Mutating a nanobody against Primosomal protein I

The target is Primosomal protein I from Klebsiella pneumoniae: MARIRTVKPEFWTDEKVVECSIPARLLFIGLFNFANDMGCLERSPKRLKMQIFPADALDCEPLIQELITHGLLIEYSVNDVCYLQIKGFP

The starting nanobody, numbered sequentially rather than by an antibody scheme, is: QVQLVESGGGLVQAGGSLRLSCAASGFTISSEHNYWYRQAPGKEREWVAAITRRSGKTEYADSVKGRFTISRDNAKNTVYLQMNSLKPEDTAVYYCYVVSLIQYWGQGTQVTVSA

The two are predicted to dock like this:
Amino acid sequence: MARIRTVKPEFWTDEKVVECSIPARLLFIGLFNFANDMGCLERSPKRLKMQIFPADALDCEPLIQELITHGLLIEYSVNDVCYLQIKGFP
Amino acid sequence: QVQLVESGGGLVQAGGSLRLSCAASGFTISSEHNYWYRQAPGKEREWVAAITRRSGKTEYADSVKGRFTISRDNAKNTVYLQMNSLKPEDTAVYYCYVVSLIQYWGQGTQVTVSA
């Protein structure tokens, strides 16, 4: 279930965020709306592409990996389903 | 126009080494993060290694740590992947990848590791 979420001013200067590409930063902000109240969501690049970038020719898979690599997301599995947790989720 | 061209793939026996190159044109390689991905037959494309823009900090997938080294030569506008102690499970098409405002993939280079 999508929720209205806020972005703190400190997000824009965060050392991990500034190392991400512009499309990855936009994806990350979009994740705030689709994560549950614990900052978790299913790792579904196809669904995220449709929800956040419906009109763009983007591949979310490498953008998700970029966010994991720079320490903004944690990847985990439960019963063979992959999930993402937003680090530092308010 | 941005272009990424991989080379250096081939057939090698297990335990051997290969060095892949990714030559970039249309942008300065050090101004963007550079990534290597690979895709084995019937599997999803997976991340292998990254080198950060400017500073050149490196990161590796657990499956390749200690065996693979990513590096960059700014004068040649090229990123490398040195692959040592190769295993049959490293068999895949290797792609270089860069993203700025849009995503760029190379055409891929085949690496085949025989037992």

All structures and effects described here come from computation, and none was measured in an experiment.

The first mutant puts methionine in place of the nanobody's Asn34 and leucine in place of Thr52, and predicted binding is stronger. In CDR2, threonine only grazes the target's His70, whereas the longer, nonpolar leucine rests against it. Position 34 in CDR1 has no lasting target contact with either side chain. The nanobody's Ser100 also gains a backbone hydrogen bond to the backbone of target Ile22. Leucine is the likelier contributor, though the two mutations are not tested apart. This mutant becomes the template, the best design so far and the base for further mutations.

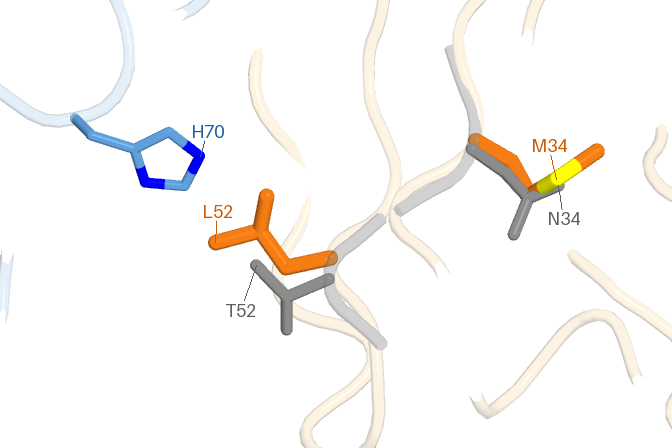
Leucine for Thr52 and methionine for Asn34 with target His70, showing old side chains in gray, new ones in orange and target residues in blue. Throughout, dashed lines are the polar contacts of just the one model drawn; some don't hold up in repeat predictions, and the text doesn't count them.

Lysine in place of Gln103, in CDR3, is predicted to be very harmful. Glutamine lies against Leu58 and Asp59 in a target loop and hydrogen-bonds to the backbone of Asp59. With lysine, the nanobody has no reliable placement on the target. A positive charge near an aspartate may look attractive, but this spot seems to favor the neutral amide and its backbone bond.

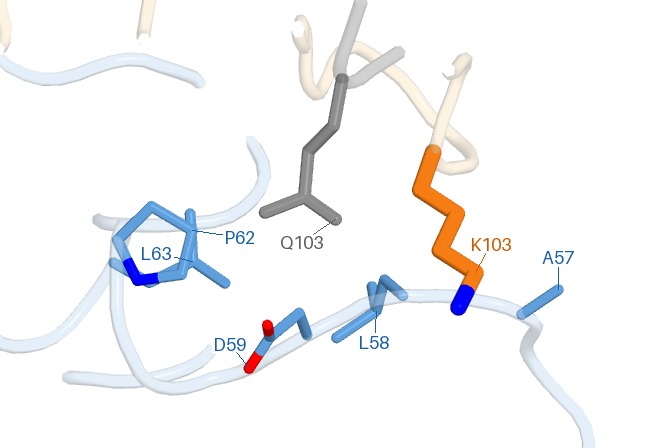
Lysine for Gln103, with target Leu58, Asp59 and Pro62.

With serine in place of Arg53, arginine in place of Tyr97 and alanine in place of Val99, the modelled interface deteriorates sharply. In the template, Arg53 bonds to the backbone of target Val18 and forms a salt bridge with Glu19. Tyr97 covers target Pro62, and Val99 sits against Ser21 and Pro23. The mutant's position is too uncertain to read contacts from, and the blame cannot be divided among three disturbed sites.

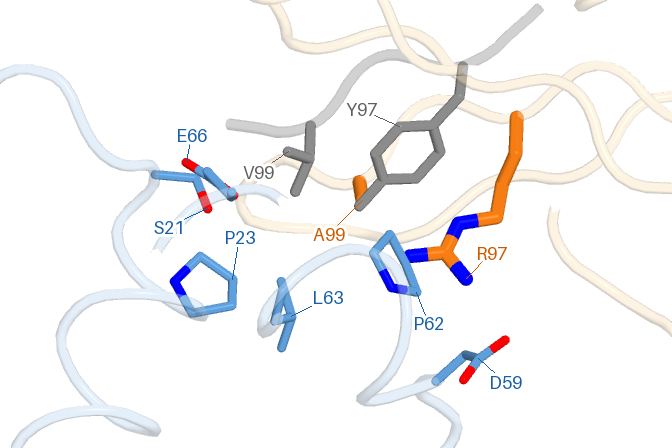
Alanine for Val99 and arginine for Tyr97, with target Ser21, Pro23 and Pro62.

Tyrosine in place of Arg53, together with asparagine in place of Leu101, gives weaker predicted binding. Tyrosine keeps no stable hold on the target, so the links to Val18 and Glu19 disappear. In CDR3, leucine's packing on target Ile22 gives way to asparagine's faint touch on Ile22 and Pro23, and the Ser100 backbone bond is lost. Either the missing charge or the polar group beside a greasy patch could be responsible.

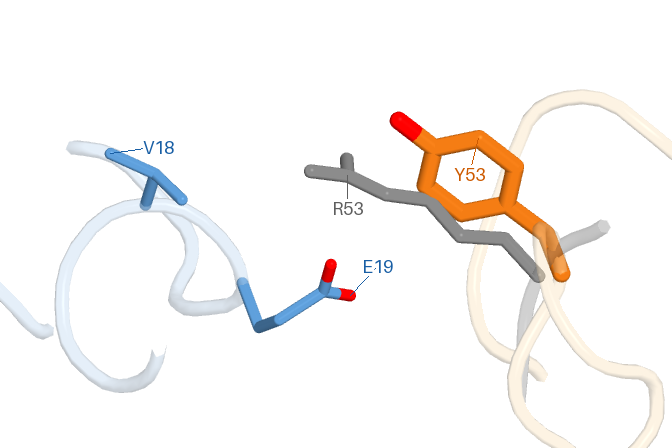
Tyrosine for Arg53, with target Val18 and Glu19.

Valine in place of Leu101 is predicted to be harmless, with no real gain either. The shorter side chain only brushes target Ile22 and Pro23, so close packing here appears dispensable. The template keeps its leucine.

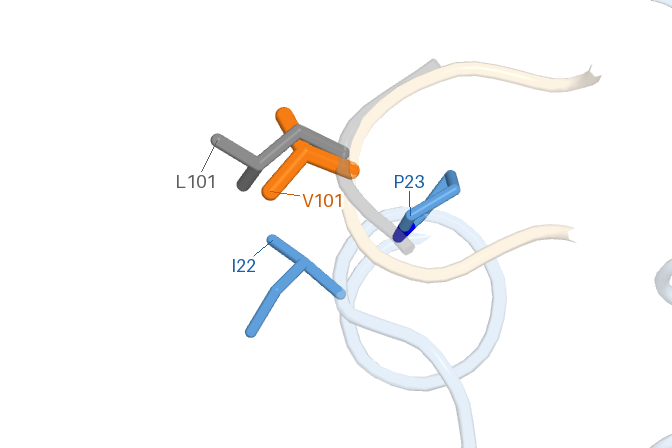
Valine for Leu101, with target Ile22 and Pro23.

Aspartate in place of His33, in CDR1, is predicted to be helpful. Histidine packs against target Glu19 and His70 and hydrogen-bonds to both the side chain and backbone of Glu19. Aspartate trades all this for a hydrogen bond to His70, and it sits near the like charge of target Glu66. Its neighbors adjust too: the nanobody's Tyr35 now leans on Glu66, and Arg53 packs on Glu19 and bonds to its backbone, while the Ser100 bond goes. The smaller residue may let Arg53 take over Glu19, with the gains outweighing the repulsion. This mutant is the new template.

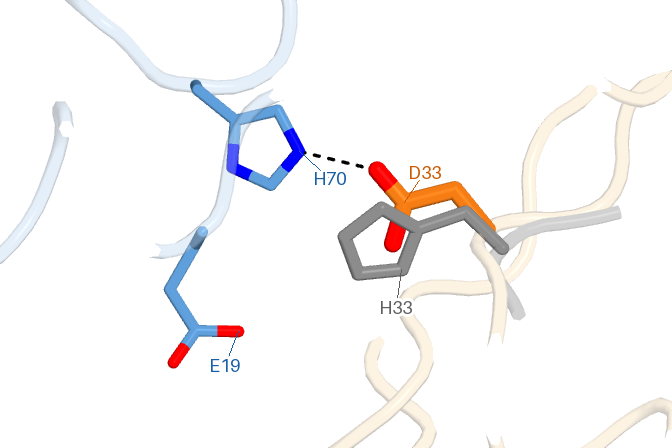
Aspartate for His33, with target Glu19 and His70.

Valine in place of Ile29 leaves predicted binding essentially unchanged. Neither side chain at this CDR1 position has a persistent contact with the target, so trimming one carbon plausibly matters little. Ile29 stays.

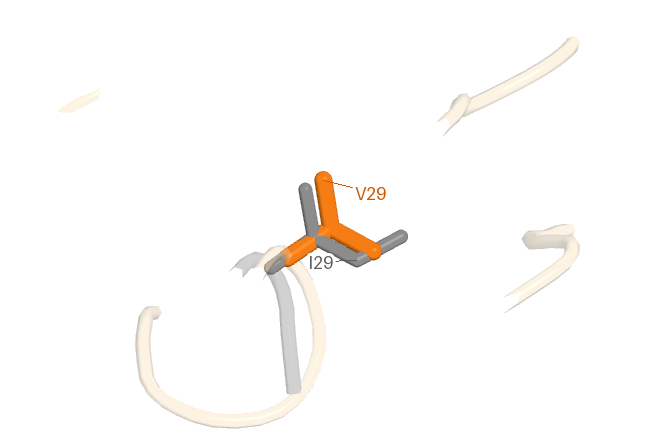
Valine for Ile29, with no target residue close enough to draw.

When leucine goes in place of Tyr97 and asparagine in place of Val99, the modelled interface deteriorates. Leucine still meets target Pro62. Asparagine leaves valine's partners, Ser21 and Pro23, to lie against Leu63 and hydrogen-bond to Glu66 and the backbone of Pro62. The nanobody's framework Glu44 gains a salt bridge to target Lys46, but Leu101 loses its packing on Ile22. CDR3 seems to shift away from the patch around Ile22, and the new polar bonds evidently do not make up for what is lost.

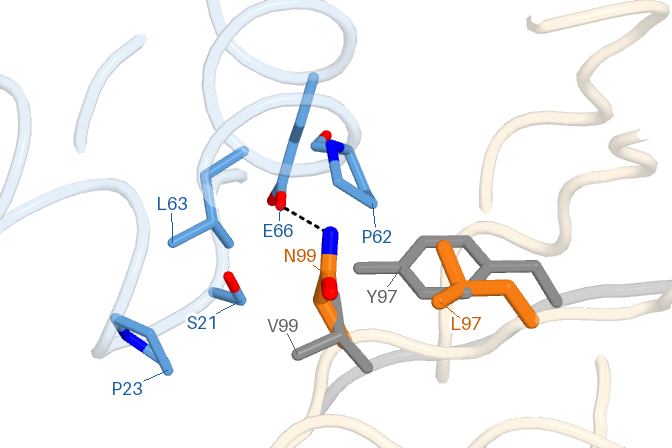
Asparagine for Val99 and leucine for Tyr97, with target Ser21, Pro23, Pro62, Leu63 and Glu66.

Isoleucine in place of Tyr97, on its own, makes predicted binding much weaker. It too rests on target Pro62. The nanobody's Tyr37 gains packing and a backbone hydrogen bond with target Glu61, and the bridge from Glu44 to Lys46 appears again, while Val99 loses touch with Ser21. These contacts hardly explain so large a drop. Flat aromatic rings stack well on proline, and a branched side chain may be a poor substitute that reseats the nanobody.

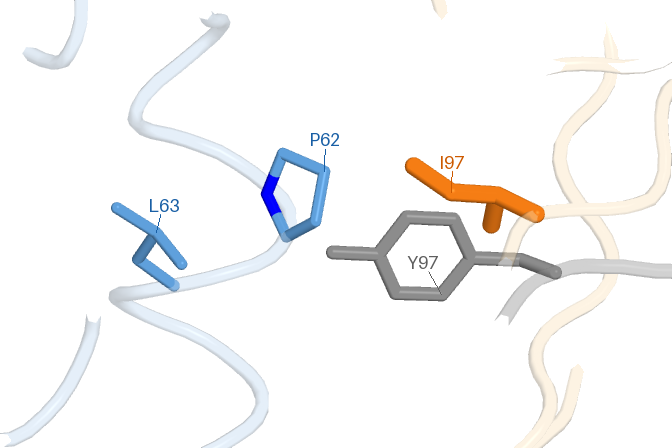
Isoleucine for Tyr97, with target Pro62 and Leu63.

Arginine in place of Val99, phenylalanine in place of Ser100 and methionine in place of Leu101 are together predicted to be very harmful. In the template these CDR3 residues face target Ser21, Ile22 and Pro23, with serine making only light contact. No dependable binding arrangement emerges for the mutant. The added bulk may crowd this surface, though no one mutation can be singled out.

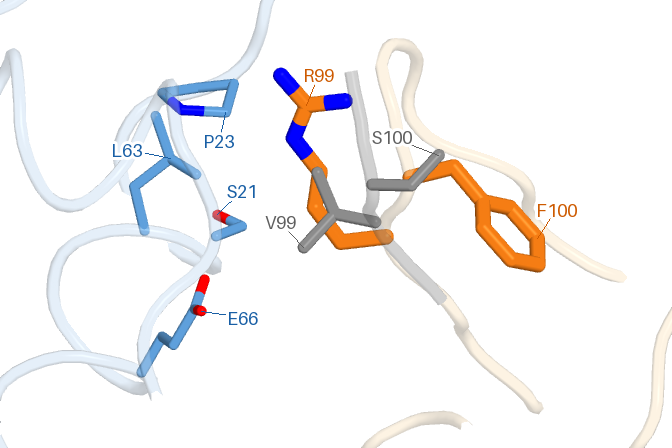
Arginine for Val99 and phenylalanine for Ser100, with target Ser21, Pro23, Leu63 and Glu66.

Phenylalanine in place of Tyr35, serine in place of Arg53 and valine in place of Tyr97 give far weaker predicted binding. The original residues engage target Glu66, Val18 and Glu19, and Pro62, respectively, while the mutant cannot be placed with confidence. Valine resembles the isoleucine that fared badly at 97, and serine lacks arginine's reach and charge, so this says little about removing the hydroxyl of Tyr35.

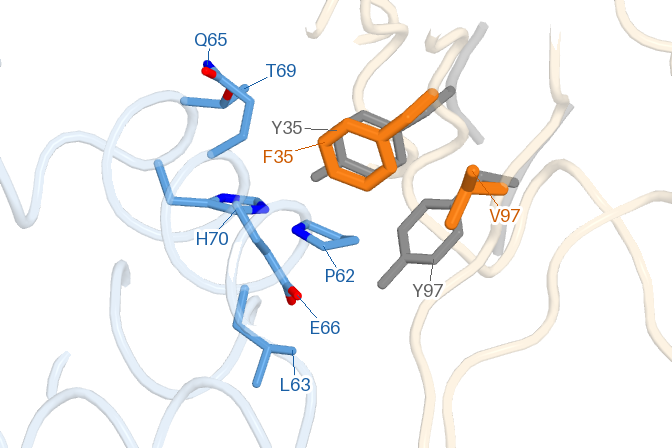
Phenylalanine for Tyr35 and valine for Tyr97, with target Pro62, Glu66 and nearby helix residues.

The modelled interface deteriorates greatly with threonine in place of Tyr97, glycine in place of Ser100 and isoleucine in place of Leu101. The mutations remove the ring over target Pro62 and alter two residues beside Ile22, and the resulting complex is poorly defined. Glycine may loosen CDR3, but given the earlier result at 97, losing tyrosine could be enough.

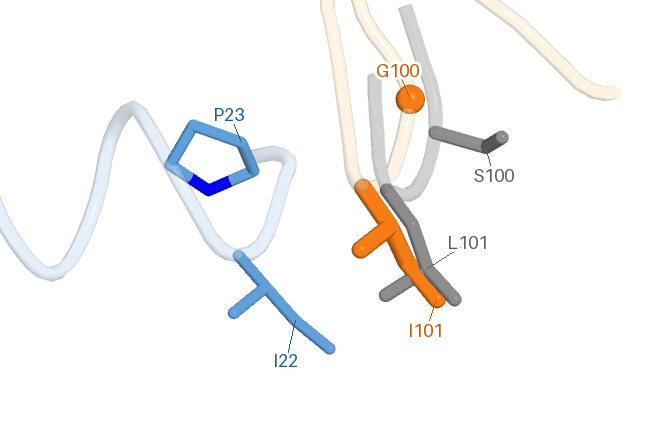
Glycine for Ser100 and isoleucine for Leu101, with target Ile22 and Pro23.

Lysine in place of Tyr35 with valine in place of Gln103 is predicted to do serious harm. Lysine might in principle pair with target Glu66, where tyrosine packs, but no trustworthy placement is found. Valine's side chain cannot supply glutamine's hydrogen bond to the Asp59 backbone. That fits a need for glutamine, although the mutation at 35 may share the blame.

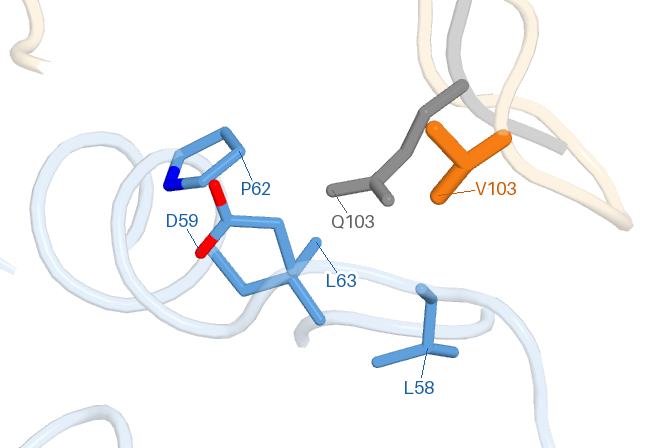
Valine for Gln103, with target Leu58, Asp59 and Pro62.

Asparagine in place of Asp33, phenylalanine in place of Tyr35 and tryptophan in place of Tyr97 leave predicted binding much weaker. Each looks conservative, and asparagine would even remove the repulsion with target Glu66. Yet the template's contacts with His70, Glu66 and Pro62 give way to an unresolved arrangement. Tryptophan may be too large over the proline, but it is not tested alone.

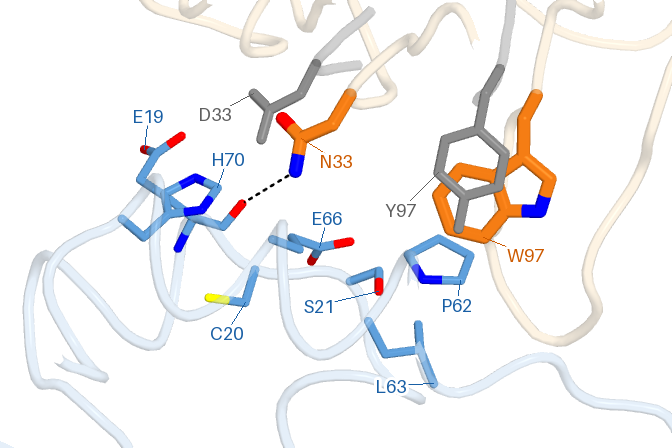
Asparagine for Asp33 and tryptophan for Tyr97, with target Glu19, Pro62, Glu66 and His70.

With tyrosine in place of Glu32, lysine in place of Arg53 and arginine in place of Ile102, the modelled interface improves. Positions 32 and 102 have no regular target contact before or after. Lysine keeps arginine's packing and backbone bond with target Glu19. It gives up the salt bridge and the bond to Val18, but also escapes the like charge of target Arg25. That relief may help, as may a more positive nanobody facing an acidic surface, though the mutations are not separated. All three enter the template.

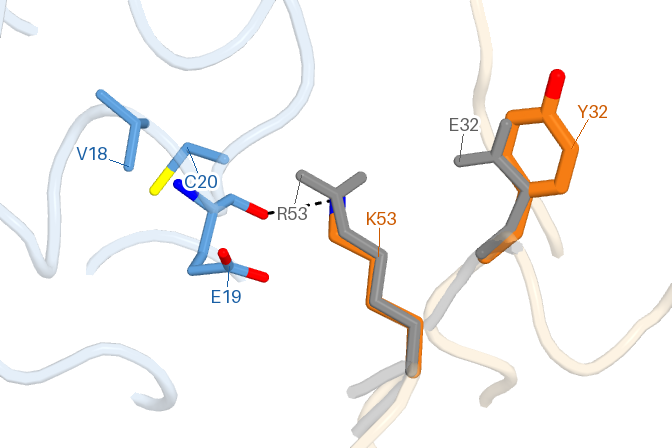
Lysine for Arg53 and tyrosine for Glu32, with target Val18, Glu19 and Cys20.

Leucine in place of Lys53, leucine in place of Tyr97 and methionine in place of Leu101 are predicted to be strongly harmful. The new side chains still rest on target Glu19, Pro62 and Ile22, respectively. The nanobody even adds contacts: Asp33 packs on His70, Tyr35 hydrogen-bonds to Thr69, and Glu44 pairs with Lys46. However, position 53 loses its charge and backbone bond, and 97 loses its ring. Touching the same partners is apparently not enough.

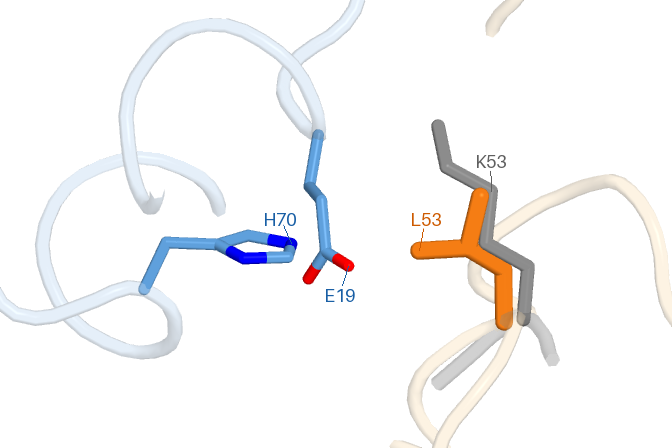
Leucine for Lys53, with target Glu19 and His70.

Predicted binding is weaker with valine in place of Ile29, alanine in place of Leu52 and arginine in place of Lys53. Valine, neutral earlier, again stays clear of the target. Alanine is too short to keep leucine's contact with target His70. Arginine packs on Glu19, regains its salt bridge and switches the backbone bond to Val18, but the nanobody's neighboring Arg54 loses its own bridge to Glu19. The uncovered histidine and competition between the arginines are both plausible causes. The template is unchanged.

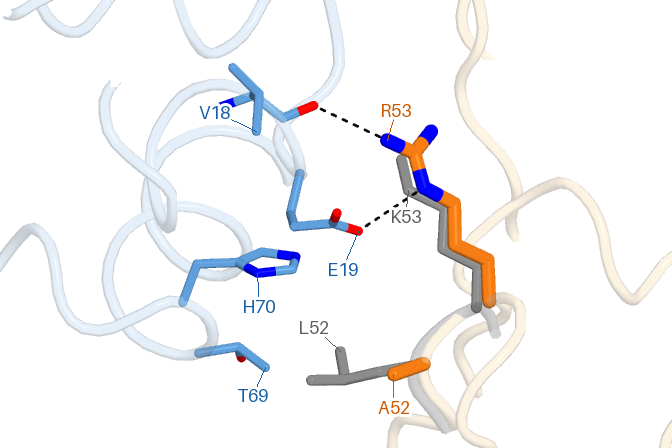
Arginine for Lys53 and alanine for Leu52, with target Val18, Glu19, Thr69 and His70.

The best design overall carries Tyr32, Asp33, Met34, Leu52, Lys53 and Arg102. Its modelled interface is confident, and its predicted binding is far stronger than that of the starting nanobody.

Its sequence is: QVQLVESGGGLVQAGGSLRLSCAASGFTISSYDMYWYRQAPGKEREWVAAILKRSGKTEYADSVKGRFTISRDNAKNTVYLQMNSLKPEDTAVYYCYVVSLRQYWGQGTQVTVSA

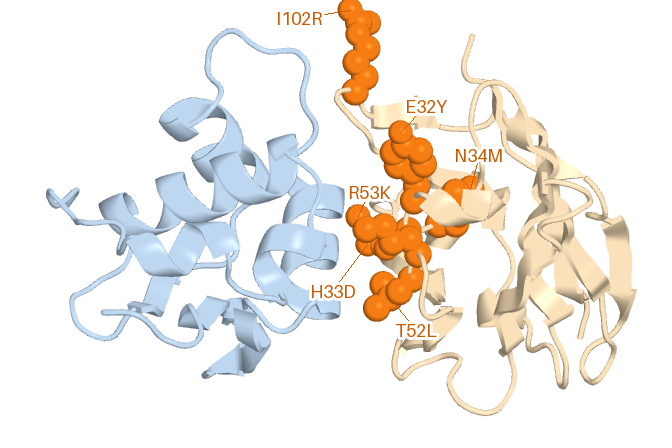
The whole final complex, with the target in pale blue, the nanobody in pale orange and the side chains that differ from the start as orange spheres.

Against this target, the predictions favor aromatic cover for the helix bearing Pro62. The nanobody's Tyr97, Tyr37 and Trp105 gather on that proline, while Trp47 meets Gln65 and Tyr35 meets Glu66. At target His70, they favor aspartate at nanobody position 33 for a hydrogen bond and, less certainly, leucine at 52 for packing. Target Glu19 appears to suit long, positive side chains, with Lys53 bonding to its backbone and Arg54 pairing with its charge. Gln103 holds the loop at Leu58 and Asp59, and modest nonpolar residues at 99 and 101 suit Ser21 and Ile22.

The predictions argue most clearly against isoleucine at 97 and lysine at 103, each very damaging alone, and every mutant lacking Tyr97 or Gln103 falls behind. Evidence from combined mutations also discourages uncharged residues at 53 and added bulk at 99 and 100. Extra hydrogen bonds or salt bridges elsewhere are not predicted to compensate for disturbing these positions.